# Design review: a minibinder against a peptidyl-prolyl cis-trans isomerase

The target is a peptidyl-prolyl cis-trans isomerase from Gammaproteobacteria.

Target sequence: MSIVVGPGCRIRLRFRLELTHGELVDETPNEGATFLYGDGNLPEAFERRLFGMAVNEHQCFDVPSEEAFGPRREENIQRIDRGRFSADIGLESGLVVSFADAQDAELPGVVIDLDAETATVDFNHPLAGKDLRFDVTILAVERVSNEIARSR

Starting binder: MIKIIPYDLSSLLSNFTEKQKELFKEGRKLIDEYYDDEEFEEEFEKFLEKYSYKDRLDVKHRLKLILIYRRRRR

Backbone model:
């Protein structure tokens, strides 16, 4: 039996992460990325799917939004008085606008609805509520010594 | 020139980890200094390589929205 992905392994893999219509979200370089299983480099839901894969295995996983970037949350959708925006900003659905607090923390939002008095701004992660495809190929798997893991 | 709207973000930021806040701060600094540079995308990817895929996937797409906003000329 060949070594398979799991605890105690160093893994080199190539992945593409896509929306269900094929839009690219992220990918590794062609030569792949290397990390230790369980080191926190990948989100847990993505790493969990790799368990038991062998060298040269290719899998395309459907990752539901609940396990990816989470659901869209209503508390992250804010109704903001149009008077808070300067007249020259050109409010329209789809507009990205940035907001900052008194500590200069900044967070972008997207206008998703408008009426005469308010703009509805969505501060959710852009991928919240999106199902993803996780296309992965295992390029190498090797068992590593406990000394390497401990020294880190 | 770039108009950032004052707003109370406390509830919206409550779930950010300190690592995410730092990555976001450093990425925003890169954007503010270089968003108009033709080599920006290459420098941004090199910046992200210093971080795990877990951290970069979470923050990268929020930073891209800030980049879009900065590149809108006012």

Every structure and outcome here is a computed view of the interface, not a laboratory result.

## F24->Y + D58->I

In the computational screen, F24->Y + D58->I is predicted to strengthen binding. In the binder's first helix, F24 only grazes target E106 and P108, while tyrosine rests against E106 and hydrogen-bonds to its backbone. In the third helix, position 58 keeps its backbone hydrogen bond to target H125. The added hydroxyl plausibly helps, though neither mutation is tested alone. This mutant becomes the working design.

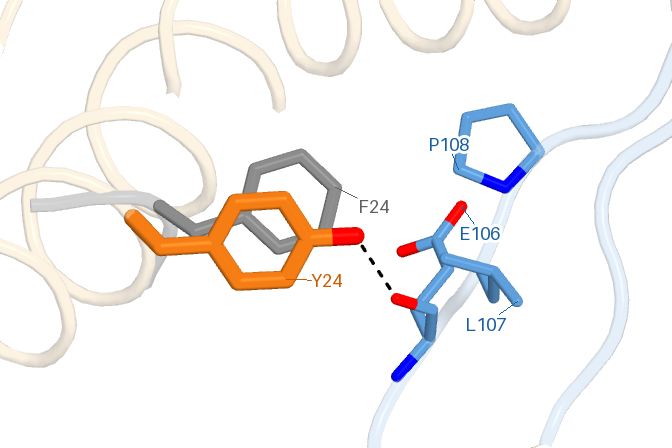
F24->Y near target E106, L107 and P108, with the old side chain gray, the new one orange and target residues blue. In every panel, a dashed line is a polar contact in that particular model; the discussion ignores those that don't recur across predictions.

## P6->S + L57->T

The change P6->S + L57->T leaves the modelled hold on the target neither tighter nor looser. Serine gives up the loop proline's contact with target Q78. Threonine loses leucine's contacts with target L17 and P43 but still meets F69 and adds a hydrogen bond to D26, which may offset the lost packing. The working design is unchanged.

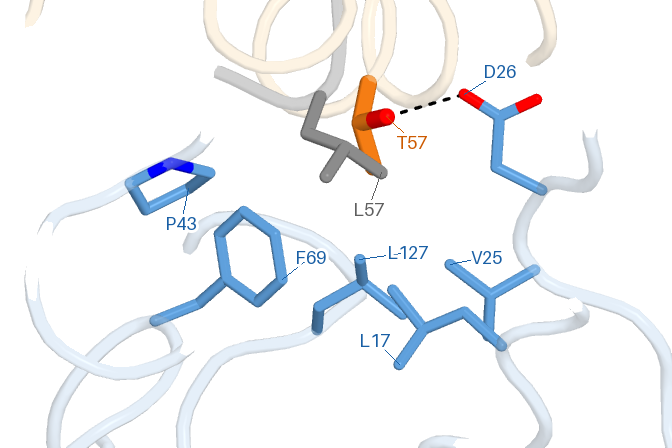
L57->T among target L17, D26, P43 and F69.

## I5->V + P6->E + I58->T + H61->E

Mutant I5->V + P6->E + I58->T + H61->E behaves in the prediction as a severely compromised binder. Valine loses isoleucine's contacts with target F99 and D101, although binder E6 forms a salt bridge with target R84. T58 keeps the backbone bond. E61 leaves target V25 and lies against H125, P126 and L127, where a partly buried charge could be costly. The mutations are dropped.

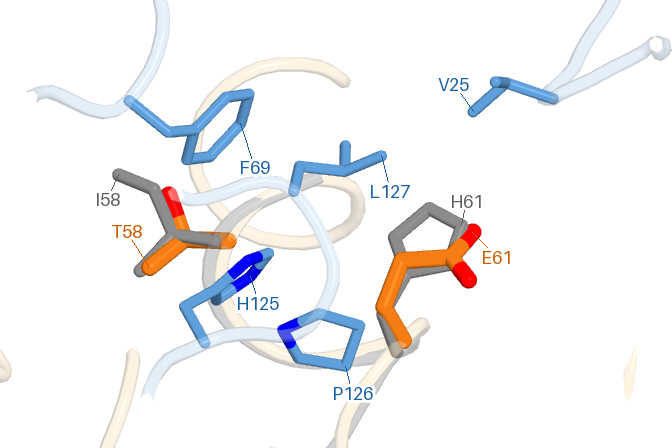
H61->E and I58->T beside target V25, H125, P126 and L127.

## I5->V + P6->E + R62->F + L65->R

The predicted binding outlook for I5->V + P6->E + R62->F + L65->R is positive. Binder V5 now contacts target R84, F85, V97 and F99, and its backbone pairs with S98 and A100, while E6 contributes little. F62 trades arginine's hydrogen bond to the backbone of target F123 for broad contact with L107, P108 and N124 through P126, a largely nonpolar surface that suits a ring. R65 retains most of leucine's packing and bonds to the backbone of target N124.

The first two mutations also appear in the previous mutant, so their partners evidently matter. All four enter the working design.

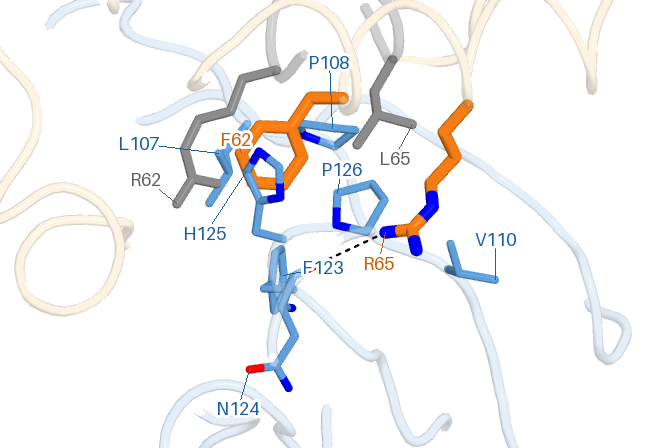
R62->F and L65->R against target L107, P108, V110, N124 and P126.

## H61->F + R65->Y

Introduced into the working design, H61->F + R65->Y produces a predicted loss in binding. F61 touches the same target residues as histidine, while Y65 adds target P108 but forfeits the bond to N124. The binder settles differently, and its Y7 loses hydrogen bonds to target Q78 and A100. Two bulkier rings on this helix may disturb the fit elsewhere. Neither is kept.

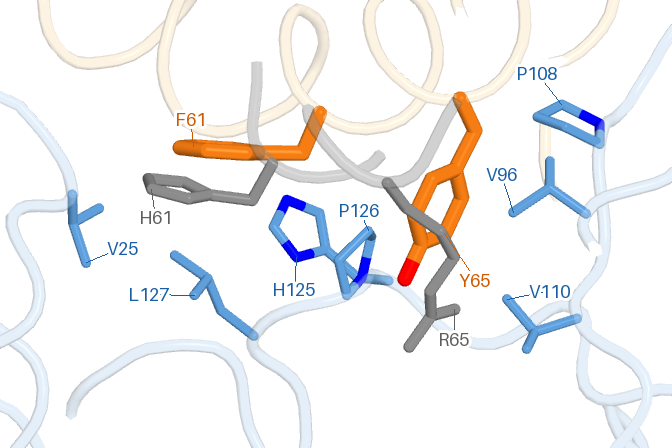
H61->F and R65->Y near target V25, V96, P108 and P126.

## I4->M + L9->Q + R28->L + F62->A

The screen predicts weaker binding for I4->M + L9->Q + R28->L + F62->A. Glutamine abandons the loop leucine's contacts with target F99 through D101, E106 and L107. L28 cannot form arginine's salt bridge with target E106, and A62 is too short to cover the phenylalanine's patch. The binder repositions, with M4 reaching target F99 and F123 as binder Y7 loses contacts. Any of these losses could contribute, and the mutant is set aside.

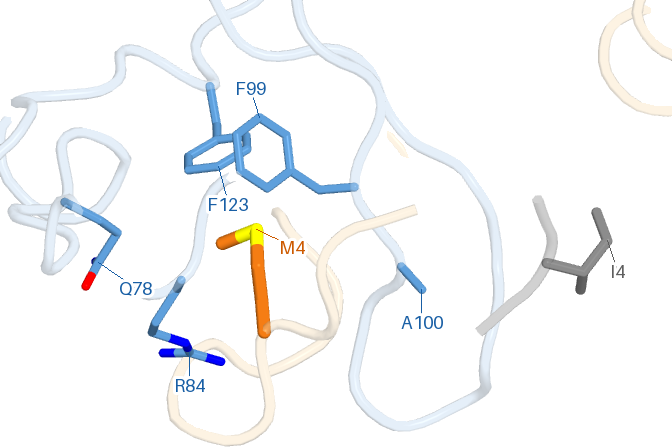
I4->M near target F99, A100 and F123, with the old binder laid onto the new pose.

## V5->I + Y24->D

With V5->I + Y24->D, the computed hold on the target is much looser. I5 preserves the strand pairing and most of valine's packing. Aspartate loses all that tyrosine provides in the working design: a hydrogen bond to target S98 and contact with E106, L107 and P108. Binder L13 and F16 also leave target L107. A short acid near target E106 is the likelier culprit. The working design stands.

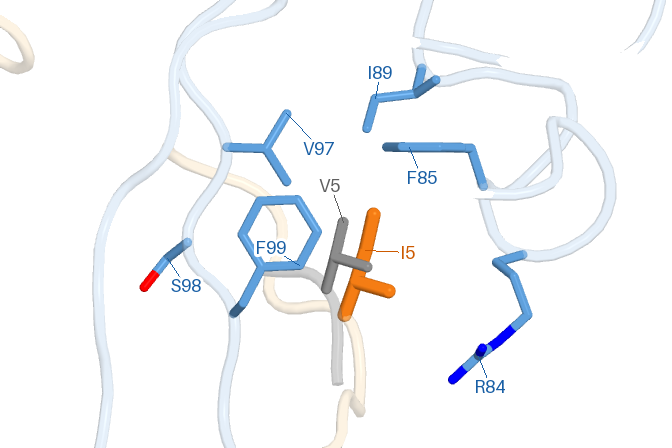
V5->I beside target F85, V97, S98 and F99.

## Y53->L + I58->L

Mutant Y53->L + I58->L is modelled as equivalent to the working design. Early in the third helix, L53 keeps target F15 and A33, exchanges T28 for F35 and L42, and retains the backbone bonds to N41. L58 still bonds to target H125. Position 53 apparently accepts a large hydrophobic side chain without a ring. Neither mutation is carried forward.

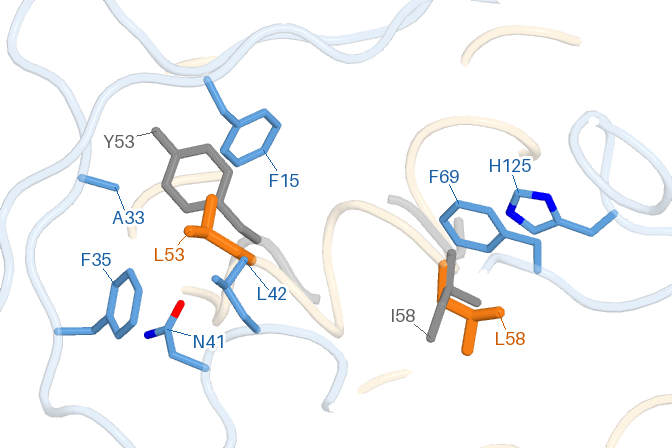
Y53->L and I58->L with target F15, A33, F35, N41 and H125.

## E6->F + K64->F

For E6->F + K64->F, the predicted outlook is strongly negative. Both original residues are peripheral, and neither ring finds a firm seat: F6 only brushes the target around R84 and F99, and F64 makes no lasting contact. Binder H61 loses target L127, and binder R73 loses its salt bridge to target E92. Exposed hydrophobic rings may be a liability, but the contacts do not explain so large a drop. Both are discarded.

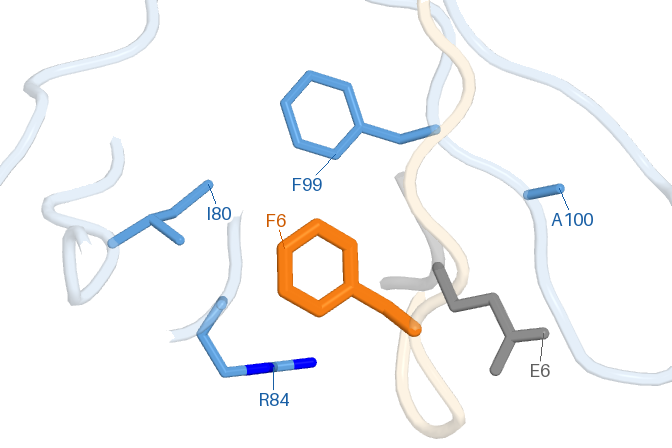
E6->F near target R84, F99 and A100.

## L9->Y + K25->T + L57->I + F62->T

Adding L9->Y + K25->T + L57->I + F62->T produces a computed loss in binding. Y9 gains target F123 but loses D101 and E106. T25 drops lysine's bond to the backbone of target D104, I57 loses target P43 and F46, and T62 retains only target P108. The binder moves, and its Y7 again loses hydrogen bonds. Thinner packing at several sites probably adds up, and the working design is retained.

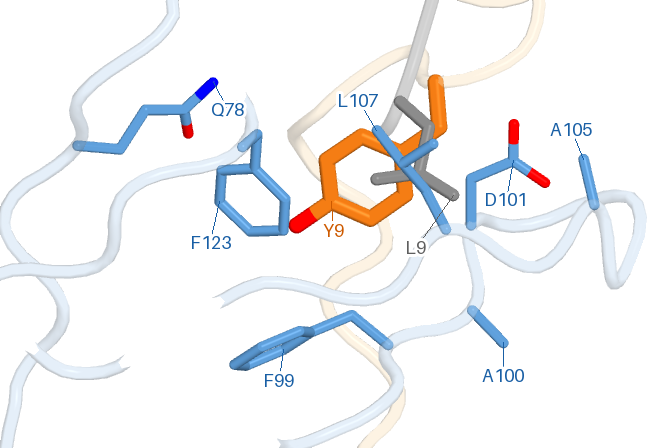
L9->Y among target F99, A100, L107 and F123.

## E6->D + L12->S + L57->A + I58->F

In the screen, E6->D + L12->S + L57->A + I58->F is predicted to weaken binding sharply. D6 gains a backbone bond to target A100, but serine lacks the loop leucine's packing against target N76 and F123. A57 keeps only F69 from a target pocket that includes L17, P43 and F46. F58 touches target H125 and P126, yet both 57 and 58 lose their backbone bonds to H125. Removing two leucines while losing those bonds could explain the result. Nothing is kept.

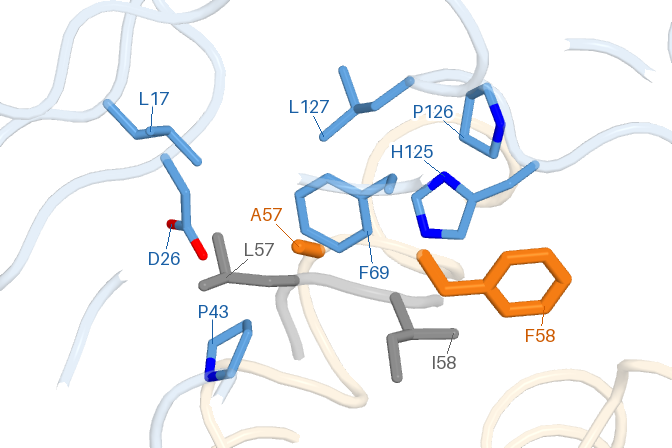
L57->A and I58->F near target L17, P43, F69, H125 and P126.

## Y24->M + H61->P

The change Y24->M + H61->P tightens the predicted hold on the target. Locally, contacts shrink: M24 keeps only target P108, and P61 leaves target V25 while staying against H125, P126 and L127. The gains lie at the binder's N-terminus, where M1 reaches target V97 and S98 and K3 forms a salt bridge with target D104. The strand slides by one residue, so binder I4 takes the place of V5. This rearrangement may be the benefit, but it cannot be assigned to either mutation. Both join the working design.

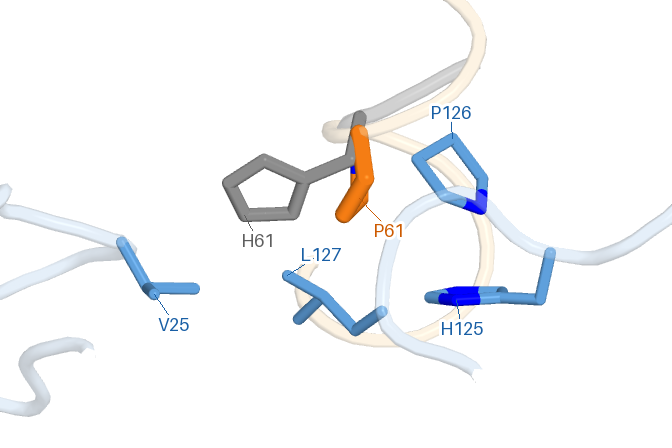
H61->P beside target V25, H125, P126 and L127.

## I4->L + L12->K + M24->R + S52->H

Mutant I4->L + L12->K + M24->R + S52->H is predicted to be a badly compromised binder. L4 loses target R84, F85 and V97 and the backbone bond to S98. K12 gives up target L107 and F123, and R24 leaves target P108, while H52 touches target N41 as serine does. The displaced strand and the charges replacing hydrophobic contacts are both plausible causes. The mutant is dropped.

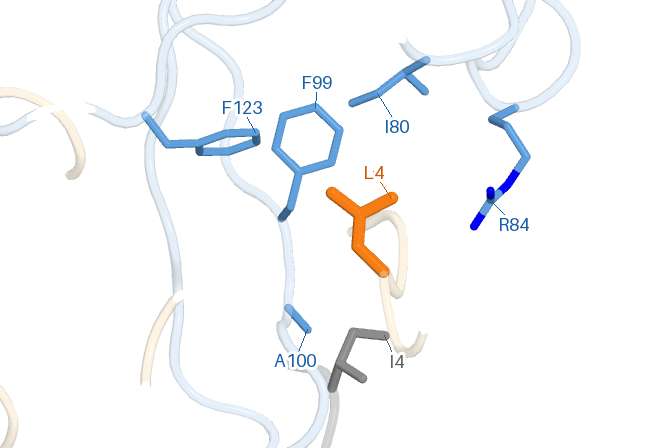
I4->L near target I80, F99 and A100, with the old binder laid onto the new pose.

## I4->R + Y7->F + M24->L + I66->R

The computed outlook for I4->R + Y7->F + M24->L + I66->R is strongly negative. R4 leaves the hydrophobic site at target F85 and V97 for salt bridges with D104 and E106, and binder V5 moves back in. F7 keeps its packing but lacks the hydroxyl that bonds to target Q78. L24 and R66 both lose target P108, with R66 turning to target S98 and E106. The new salt bridges apparently cannot repay these losses, and the working design stays.

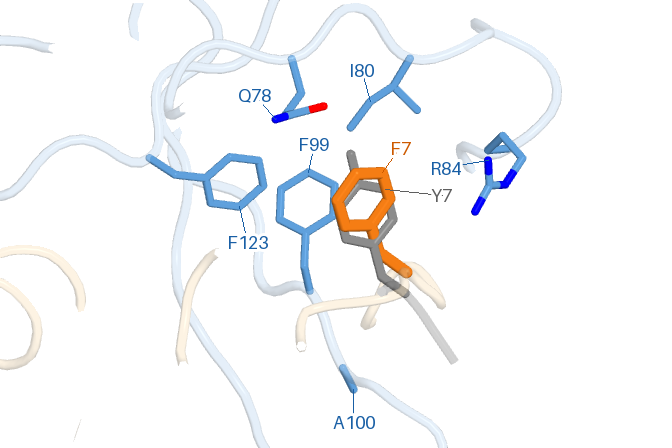
Y7->F among target Q78, I80, F99 and F123.

## L12->F + I58->Q + K60->L + R73->K

Introduced together, L12->F + I58->Q + K60->L + R73->K produce no net change in predicted binding. F12 keeps leucine's contacts and adds target Q78. Q58 preserves the backbone bond to target H125, and K73 the salt bridge to target E92. L60 loses the salt bridge to target D26, so that bridge is either dispensable or compensated. None is adopted.

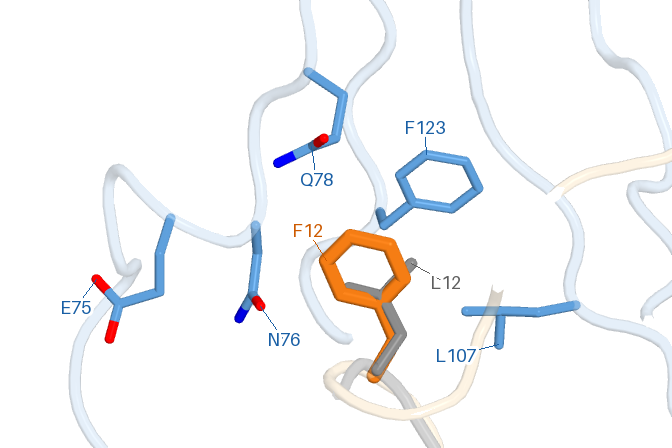
L12->F beside target N76, Q78, L107 and F123.

## K3->Y + R28->N + I58->E + F62->N

The screen predicts that K3->Y + R28->N + I58->E + F62->N weakens binding. Y3 exchanges lysine's salt bridges with target D104 and E106 for contacts at S86, D88 and I89. N28 reduces another salt bridge with target E106 to a hydrogen bond. E58 keeps its backbone bond, but N62 loses target L107, N124 and H125. Poorer charge pairing and the missing ring may both count. The mutations are not retained.

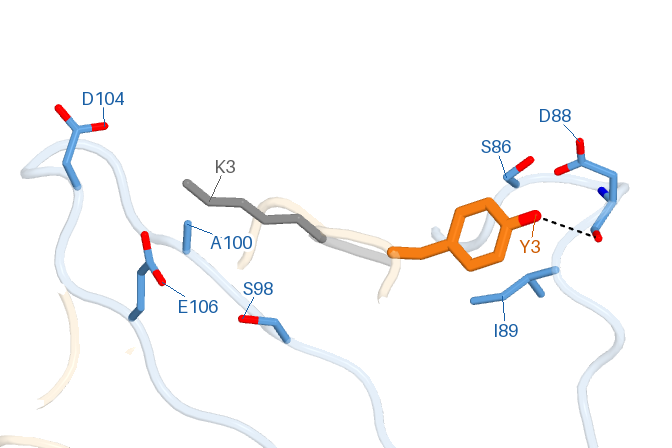
K3->Y with target D88, I89, S98, D104 and E106.

## Y7->R + P61->N

After Y7->R + P61->N, the modelled hold on the target is looser. Arginine makes no stable contact, whereas tyrosine lies against target I80, F99 and F123 and hydrogen-bonds to Q78 and A100. N61 touches the same target residues as proline, which points to the vacated aromatic site as the likelier cause. The working design is unchanged.

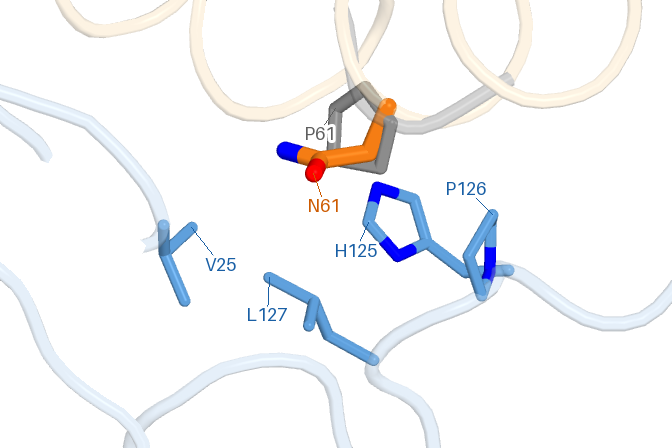
P61->N beside target H125, P126 and L127.

## L9->H + R28->S

Mutant L9->H + R28->S behaves as a compromised binder in the prediction. Histidine hydrogen-bonds to the backbone of target F99 and A105 but loses leucine's contacts with A100 and E106. Serine is short and uncharged, so the salt bridge to target E106 disappears, and binder M1 also detaches. The new hydrogen bonds seem insufficient to compensate, and both mutations are dropped.

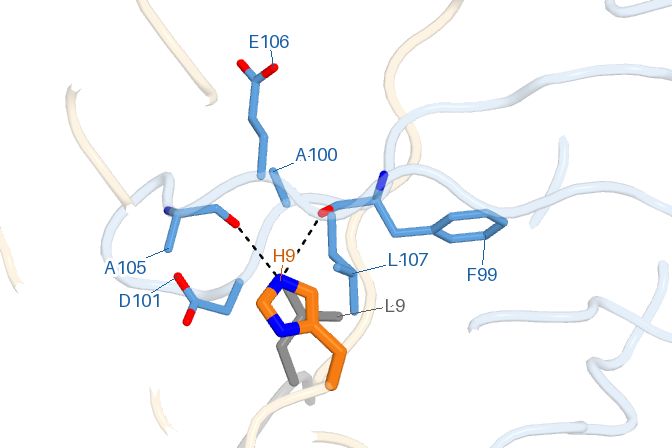
L9->H among target F99, D101, A105 and L107.

## The final design

The best design carries I5->V + P6->E + F24->M + D58->I + H61->P + R62->F + L65->R relative to the start. It is predicted to bind far better than the starting binder, and its modelled interface is confident.

Final binder: MIKIVEYDLSSLLSNFTEKQKELMKEGRKLIDEYYDDEEFEEEFEKFLEKYSYKDRLIVKPFLKRILIYRRRRR

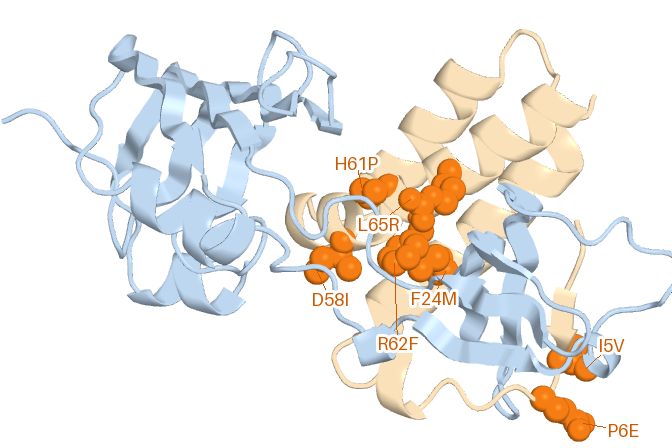
The final complex, with the target pale blue, the binder pale orange and the side chains that differ from the start as orange spheres.

## What this target wants from a binder

The predictions favor an N-terminal strand paired with target S98 and A100, with a branched hydrophobic residue, here I4, against target F85, V97 and F99. In the following loop they favor tyrosine at binder position 7, leucine at 9, and leucine or phenylalanine at 12, together covering target F99, L107 and F123. Binder K3, K25 and R28 complement the acidic target residues D104 and E106.

Along the third helix, the predictions favor a large hydrophobic residue at 53 and backbone bonds to target N41 and H125. Leucine fills the pocket at 57, although threonine is tolerated, and 58 accepts isoleucine, leucine or glutamine. The preferred run against target P108, V110 and H125 through L127 is P61, F62 and R65. Every mutant that replaces F62 with a smaller residue fares worse.

The predictions disfavor charges at binder positions 4, 7, 12, 24 and 61, loss of R28, and aromatic rings at the peripheral positions 6 and 64. All of these preferences come from combined mutations, so they are inferences about individual positions.